Engineer: The target is V-type proton ATPase subunit E from a Clostridiales bacterium, possibly just one domain of it, and the binder is a 63-residue minibinder.

Target: MSIEQIKDKILESAQQDARRIFDKAKMESRGKVYEAQRIADIKIREAKEKAIGDAMRLKSRKESIANLEARKMHLATKQEVISACFEEALAELRKLPKDRYIQLLAHKLEELEYREGEIVLNKEDLESIGEELLELVNRDGRKFVLSSDTLDILGGFVLRIGRVEMDSTLEMMVSSVRESITPEVVSVLFD

Starting design: NFKYPKATFIIIFYVLIKEFIDDEEQFEELKEIFKEMFKEKGLEEDFDDFLELMEEIYEELKK

A model of the two together, with the target as the first chain:
């Protein structure tokens, strides 16, 4: 073997070493790019899955809110109709014939079981029925008097006994039955 | 016009019967009041059905 042949083998070995180093670096670089792509694809898929899930949850929540609001509007409408019936009833009670209206008030006063006090009426009733009512309720030796003060009420009376006031207005009479009768009113209106 | 005559009459009946429940003669007077109210509203044909309801409620309240 010549000196030229030894030099050629040394140079060839160095070239093979350089190529090995370069090829190793190239494969490591490709591995890093591949791993980065794989991680990016996973993140994209996870983001898409999350966006779809978030959209479905948002849609479901909006549907539930819309259904609740629709039921609230329906209930509010039913309550308005019920209240209108009570207001109509109150207005119609005011149209009772005078003699029936006096009897209603006298019976209501008797239920309170007081034997004296100041009867407070609205202005119209004080003038139209005051004396007849007073005569009727005092027949049993009771000591009621009419107030010269009037109230802004649709009808009925307030009985004053010292510092105590007993509310027997038409408004109170209707209000007093509302809870017990509302189920029947609802049944007639909506069933 | 009454928007809801049957419901309104039921409310009026309950208010009035609290004052008349103790006396059967007063209940008969209450029936006459409602008969006139139905007549005035042009609802005379519907009164017999309402009267049946009034009597059912009166019997229940007497218990």
């Amino acid at each position: 073997m010549s000196i030229e042949q030894i030099k050629d083998k040394i140079l060839e070995s160095a070239q093979q070493d350089a190529r090995r180093i370069f090829d190793k670096a190239k494969m490591e670089s490709r591995g890093k790019v591949y791993e980065a792509q794989r991680i990016a694809d996973i993140k994209i898929r996870e983001a898409k899955e999350k966006a779809i899930g978030d959209a479905m949850r948002l849609k479901s929540r909006k549907e539930s809110i819309a259904n609740l609001e629709a039921r609230k509007m329906h209930l509010a409408t039913k309550q308005e109709v019920i209240s209108a019936c009570f207001e109509e009833a109150l207005a119609e009670l005011r149209k009772l014939p005078k003699d029936r209206y006096i009897q209603l008030l006298a019976h209501k006063l008797e239920e309170l079981e007081y034997r004296e006090g100041e009867i407070v009426l609205n202005k119209e009733d004080l003038e139209s029925i005051g004396e007849e009512l007073l005569e009727l309720v005092n027949r049993d030796g009771r000591k009621f008097v009419l107030s010269s003060d009037t109230l802004d009420i649709l009808g009925g009376f307030v009985l004053r006994i010292g510092r105590v006031e007993m509310d027997s207005t038409l408004e109170m009479m209707v209000s007093s039955v509302r809870e017990s009768i509302t189920p029947e009113v609802v049944s007639v209106l909506f069933d | 016009n009454f928007k809801y005559p049957k419901a309104t009459f039921i409310i009026i009946f309950y208010v009035l019967i609290k004052e008349f429940i103790d006396d059967e003669e007063q209940f008969e007077e209450l029936k006459e009041i409602f008969k006139e109210m139905f007549k005035e509203k042009g609802l005379e044909e519907d009164f017999d059905d309402f009267l049946e309801l009034m009597e059912e409620i009166y019997e229940e309240l007497k218990k």

How does it sit?

Analyst: Every structure and binding outcome here is predicted, not measured. The binder's first helix lies against target helices, with binder Ile11, Ile12, Val15 and Leu16 covering a hydrophobic patch that includes target Phe86, Ala89, Leu93 and Met173. From its second helix, Glu29 and Lys41 form salt bridges with target Arg100 and Glu92.

Engineer: What does I10T+I12E+V15I do? Binder Ile10 touches target Val188, Ile12 meets target Ala89, Glu92 and Leu93, and Val15 meets target Leu93, Met173 and Val174.

Analyst: The predicted effect is negative. Thr10 shifts to target Ile181, Ile15 trades target Met173 for Val177, and Glu12 sits near target Glu92, which loses its salt bridge. Charge repulsion is plausible, but no edit is isolated. The starting design remains the incumbent.

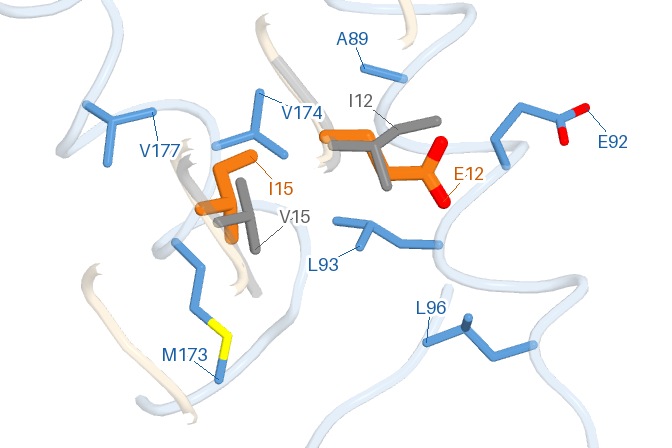
V15I and I12E near target Glu92, Leu93 and Val174, with old side chains gray, new ones orange and target residues blue. In every panel, a dashed line is a polar contact in that particular model; the text goes by what most predictions agree on, which may be fewer bonds.

Engineer: And I11D? Binder Ile11 nestles against target Cys85, Phe86, Ala89 and Val185.

Analyst: It is predicted to diminish binding greatly, and is dropped. No reliable bound arrangement emerges, probably because burying a carboxylate among nonpolar groups strips away its water without compensation.

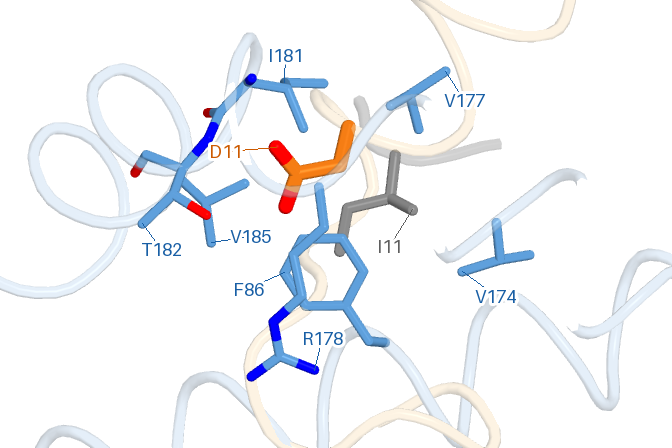
I11D laid onto the earlier design's pose, near target Phe86, Ile181 and Val185.

Engineer: What about Y14H, where the binder's tyrosine rests on target Ile181?

Analyst: That variant is more likely to bind, by the model, and becomes the incumbent. His14 keeps the Ile181 contact and hydrogen-bonds to target Glu184, which binder Ile10 now also touches. A smaller polar ring seems to suit this boundary between oily and charged surface.

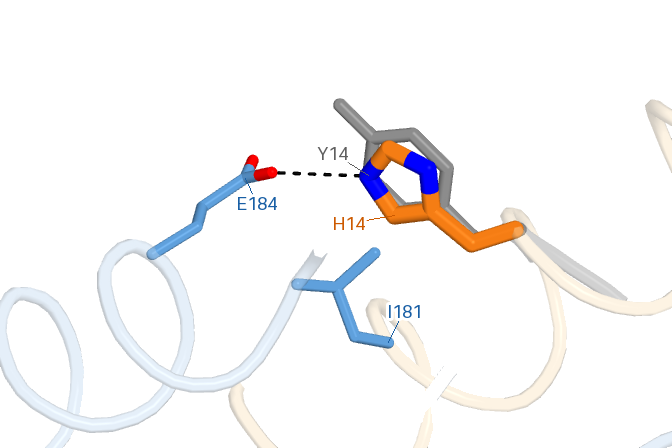
Y14H beside target Ile181 and Glu184.

Engineer: How does I10V fare? Binder Ile10 now lies against target Glu184 and Val188.

Analyst: It is predicted to be neutral, so Ile10 stays. Valine keeps Glu184 but falls short of Val188, suggesting that contact contributes little.

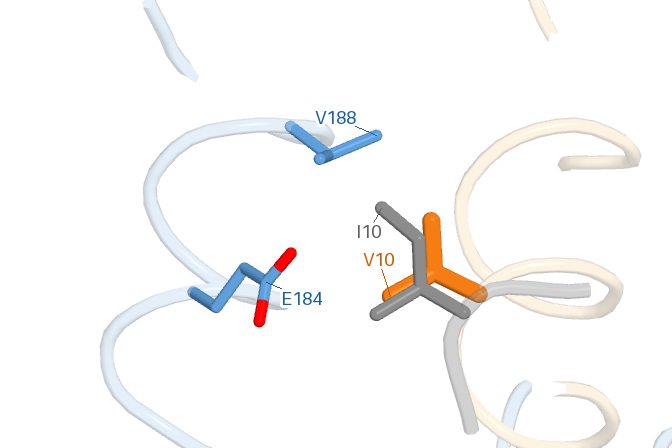
I10V with target Glu184 and Val188.

Engineer: F2E changes a binder loop residue lying across target Glu88 and Glu92. What happens?

Analyst: The predicted effect is negative, and it is left behind. Glu2 finds no lasting partner, while binder Lys6 leaves target Val188 and binder Thr8 loses its hydrogen bond to target Glu88. An acid may be unwelcome near those glutamates.

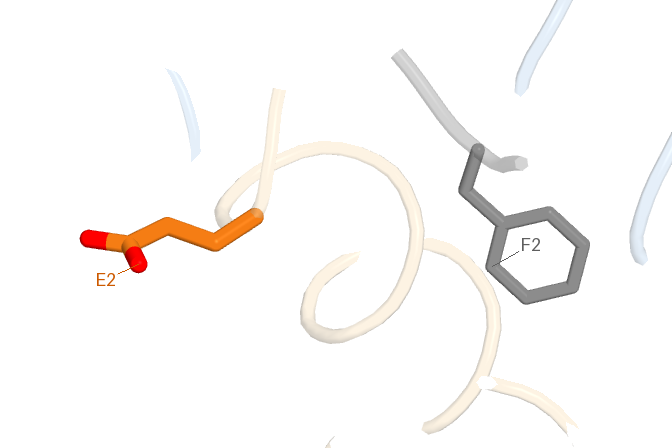
F2E, with the old binder laid onto the new pose and no target residue close enough to draw.

Engineer: Take A7M. Binder Ala7 touches target Leu189.

Analyst: This is predicted to be deleterious, so alanine stays. Methionine adds target Cys85, but binder Ile11 loses target Ile181 and Val185, and binder Ile10 loses target Glu184. The extra bulk probably pushes the helix out of its seat.

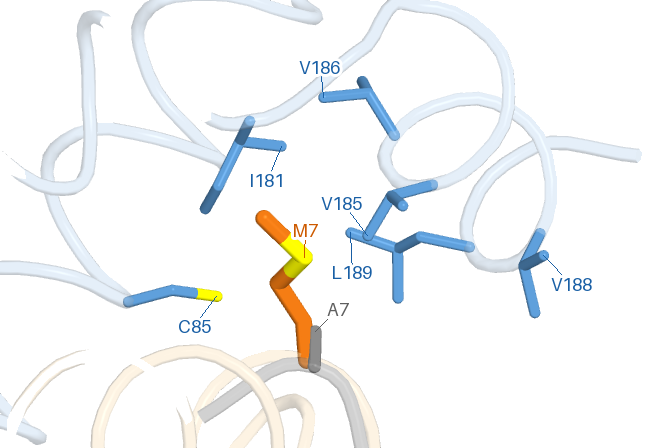
A7M among target Cys85, Val185 and Leu189.

Engineer: And E19D? In the incumbent, binder Glu19 forms a salt bridge with target Lys108 and lies near target Glu111.

Analyst: It is predicted to boost binding and is carried forward. Asp19 retains both the bridge and the nearby like charge. A shorter side chain may cost less to immobilize, but the contacts don't explain the gain.

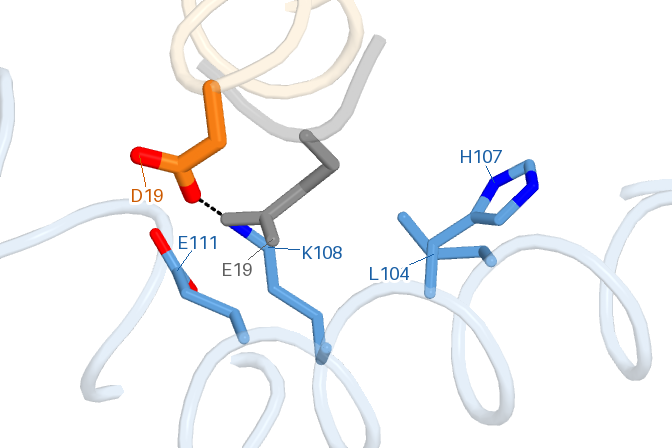
E19D near target Lys108 and Glu111.

Engineer: What of T8V+F20R+I57D? Binder Thr8 hydrogen-bonds to target Glu88 and touches Ala89, Phe20 leans on target His107, and Ile57 grazes target Glu184.

Analyst: Together they are predicted to be beneficial, and all join the incumbent. Val8 gives up the hydrogen bond but adds target Cys85, and Arg20 hydrogen-bonds to His107. Asp57 brings a like charge near Glu184, and binder His14 loses its bond there. Better nonpolar packing or the arginine's bond could outweigh those costs, but the credit can't be divided.

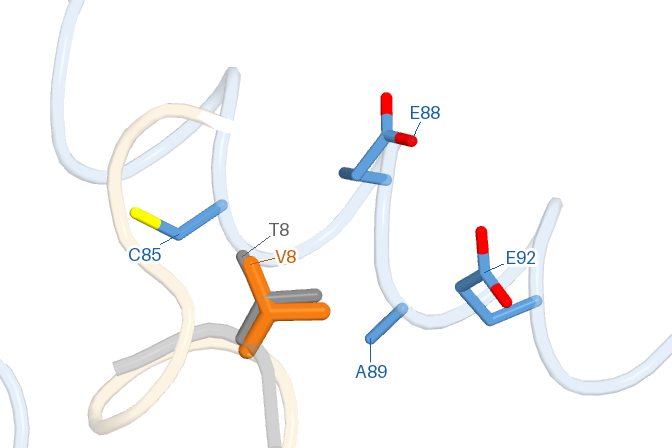
T8V against target Cys85, Glu88 and Ala89.

Engineer: Consider F2Y+K3R+M37R. Binder Phe2 touches target Glu88 and Glu92, while Lys3 and Met37 have no consistent target partners.

Analyst: Predicted binding is about unchanged, and the incumbent stands. Tyr2 disengages, Arg3 hydrogen-bonds to the backbone of target Val188 and Asp191, and Arg37 pairs with Glu92 beside target Lys95. Gains and losses may cancel.

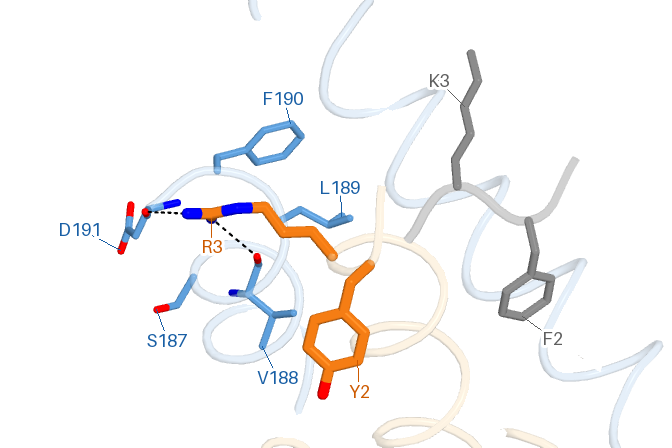
K3R and F2Y near target Val188, Leu189 and Asp191, with the old binder laid onto the new pose.

Engineer: What about K3R+I12V+M37R? Binder Lys3 and Met37 are again unengaged, and Ile12 contacts target Ala89, Glu92 and Leu93.

Analyst: The combination is predicted to be neutral and isn't kept. The arginines find much the same partners, Val12 retains Ala89 and Leu93, and binder Phe2 leaves the target's glutamates. The central packing appears to survive, with little net gain around it.

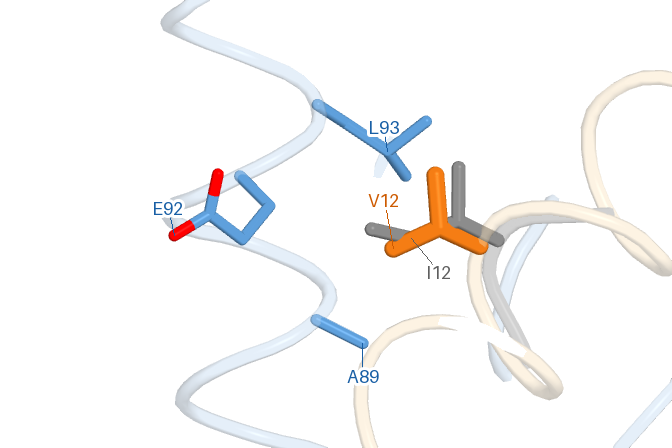
I12V with target Ala89, Glu92 and Leu93.

Engineer: How about F2Y+Y4L+V15W? Binder Phe2 meets those glutamates, and Tyr4 covers target Val81, Cys85 and Leu189. Val15 touches target Leu93, Met173 and Val174, its backbone hydrogen-bonding to target Lys108.

Analyst: By the model, this variant is less likely to bind, so it is set aside. Tyr2 disengages and Leu4 keeps only Leu189. Trp15 reaches target Leu104 and Leu170, but binder Leu16 loses target Leu93 and binder Arg20 no longer rests against target His107. Crowding by tryptophan or thinner coverage by leucine could be responsible.

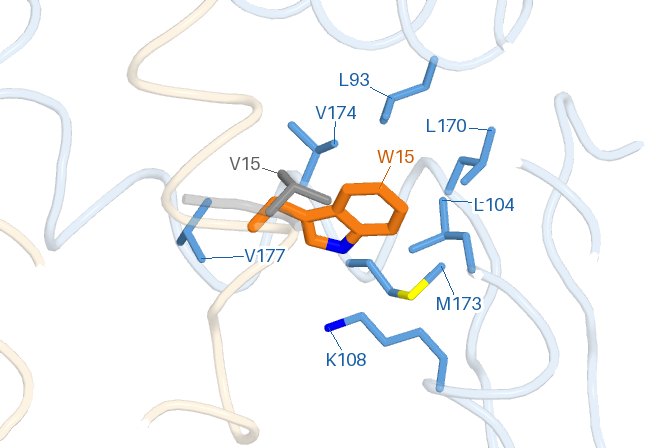
V15W among target Leu93, Leu104, Lys108, Leu170 and Met173.

Engineer: What does M37R do alone, given that the binder's methionine makes no lasting target contact?

Analyst: It has no appreciable predicted effect, and Met37 stays. Arginine bridges to target Glu92 and bonds to the backbone of target Lys95. Proximity to that lysine's charge, and binder Phe2's lost contacts, may offset this.

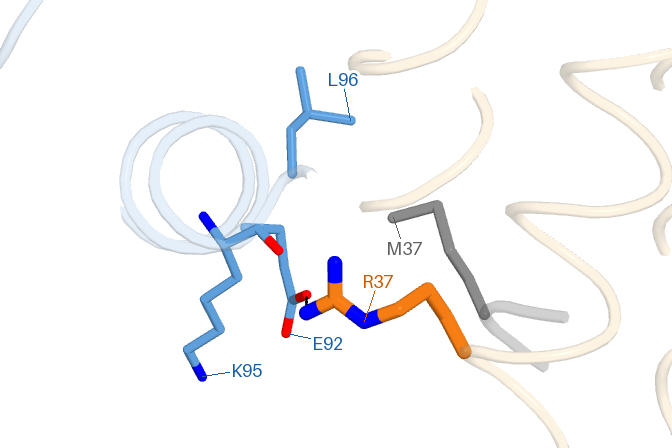
M37R beside target Glu92 and Lys95.

Engineer: And D57Q? Binder Asp57 sits close to the similarly charged target Glu184.

Analyst: The model finds it about as likely to bind, so Asp57 remains. Glutamine replaces the like-charge pairing with a hydrogen bond to Glu184, which suggests neither interaction matters much.

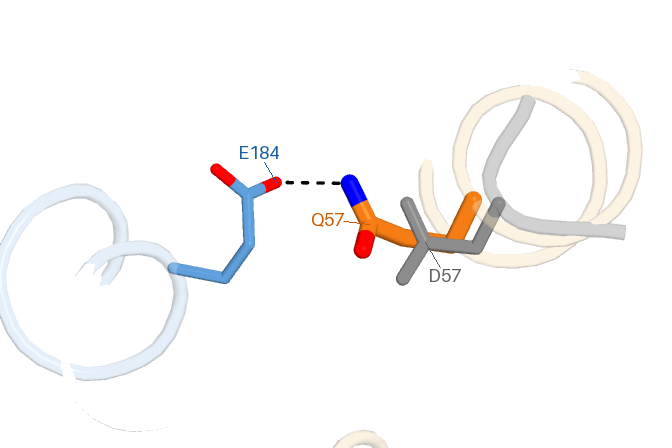
D57Q next to target Glu184.

Engineer: What about K3R by itself, replacing the binder's unengaged lysine?

Analyst: That is predicted to be neutral and isn't adopted. Arg3 bonds to the backbone of target Val188 and Asp191 and touches Leu189, while binder Phe2 lets go. The loop seems to exchange one set of contacts for another.

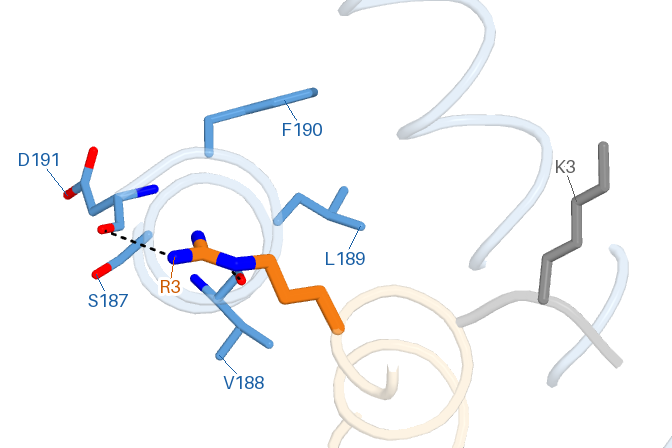
K3R near target Val188, Leu189 and Asp191, with the old binder laid onto the new pose.

Engineer: And I12V alone? Binder Ile12 lies against target Ala89, Glu92 and Leu93.

Analyst: Predicted binding holds level, leaving the incumbent in place. Valine keeps Ala89 and Leu93, and binder Phe9 picks up Glu92. The nonpolar contacts are probably the important ones here.

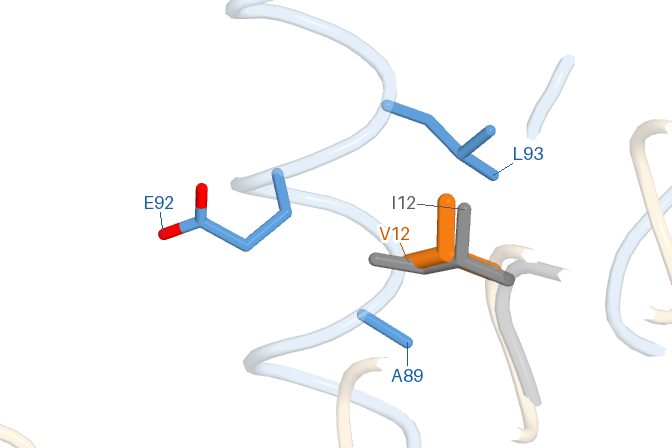
I12V beside target Ala89, Glu92 and Leu93.

Engineer: Which design comes out best?

Analyst: The one carrying T8V+Y14H+E19D+F20R+I57D. It is far more likely to bind than the start, by the model, and its interface is confidently predicted.

Final design: NFKYPKAVFIIIFHVLIKDRIDDEEQFEELKEIFKEMFKEKGLEEDFDDFLELMEEDYEELKK

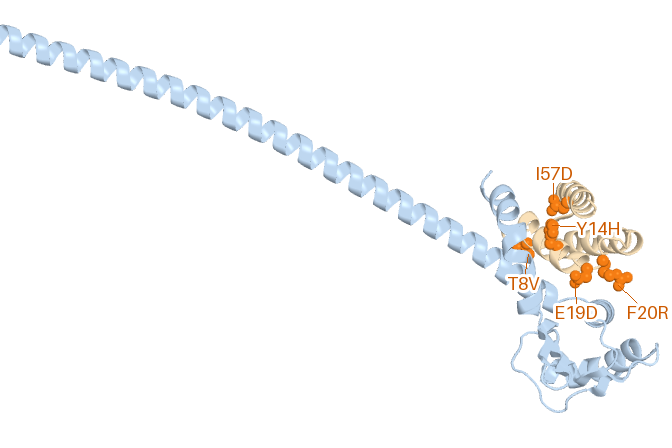
The final complex, with the target pale blue, the binder pale orange and side chains that differ from the start as orange spheres.

Engineer: So what does this target want from a binder?

Analyst: The predictions favor a closely fitting hydrophobic helix face. Binder Ile11 appears central, against target Phe86 and Val185. Around it they favor a small Ala7, isoleucine or valine at 12, and aliphatic Val15 and Leu16 over target Leu93.

At the rim, they favor binder His14 and Asp19, although the final model retains neither the histidine's bond to target Glu184 nor the aspartate's bridge to target Lys108. Val8 and Arg20 are supported only as part of a group, and Asp57 looks replaceable. Binder Glu29 and Lys41 keep their salt bridges, but are never varied.

The predictions disfavor acids at binder positions 11 and 2, and methionine at 7. Glutamate at 12 and tryptophan at 15 are suspect only from combined edits. Extra polar contacts from positions 3, 37 or 57 bring no predicted gain, so fit along the central helix appears to matter more than adding bonds at the edges.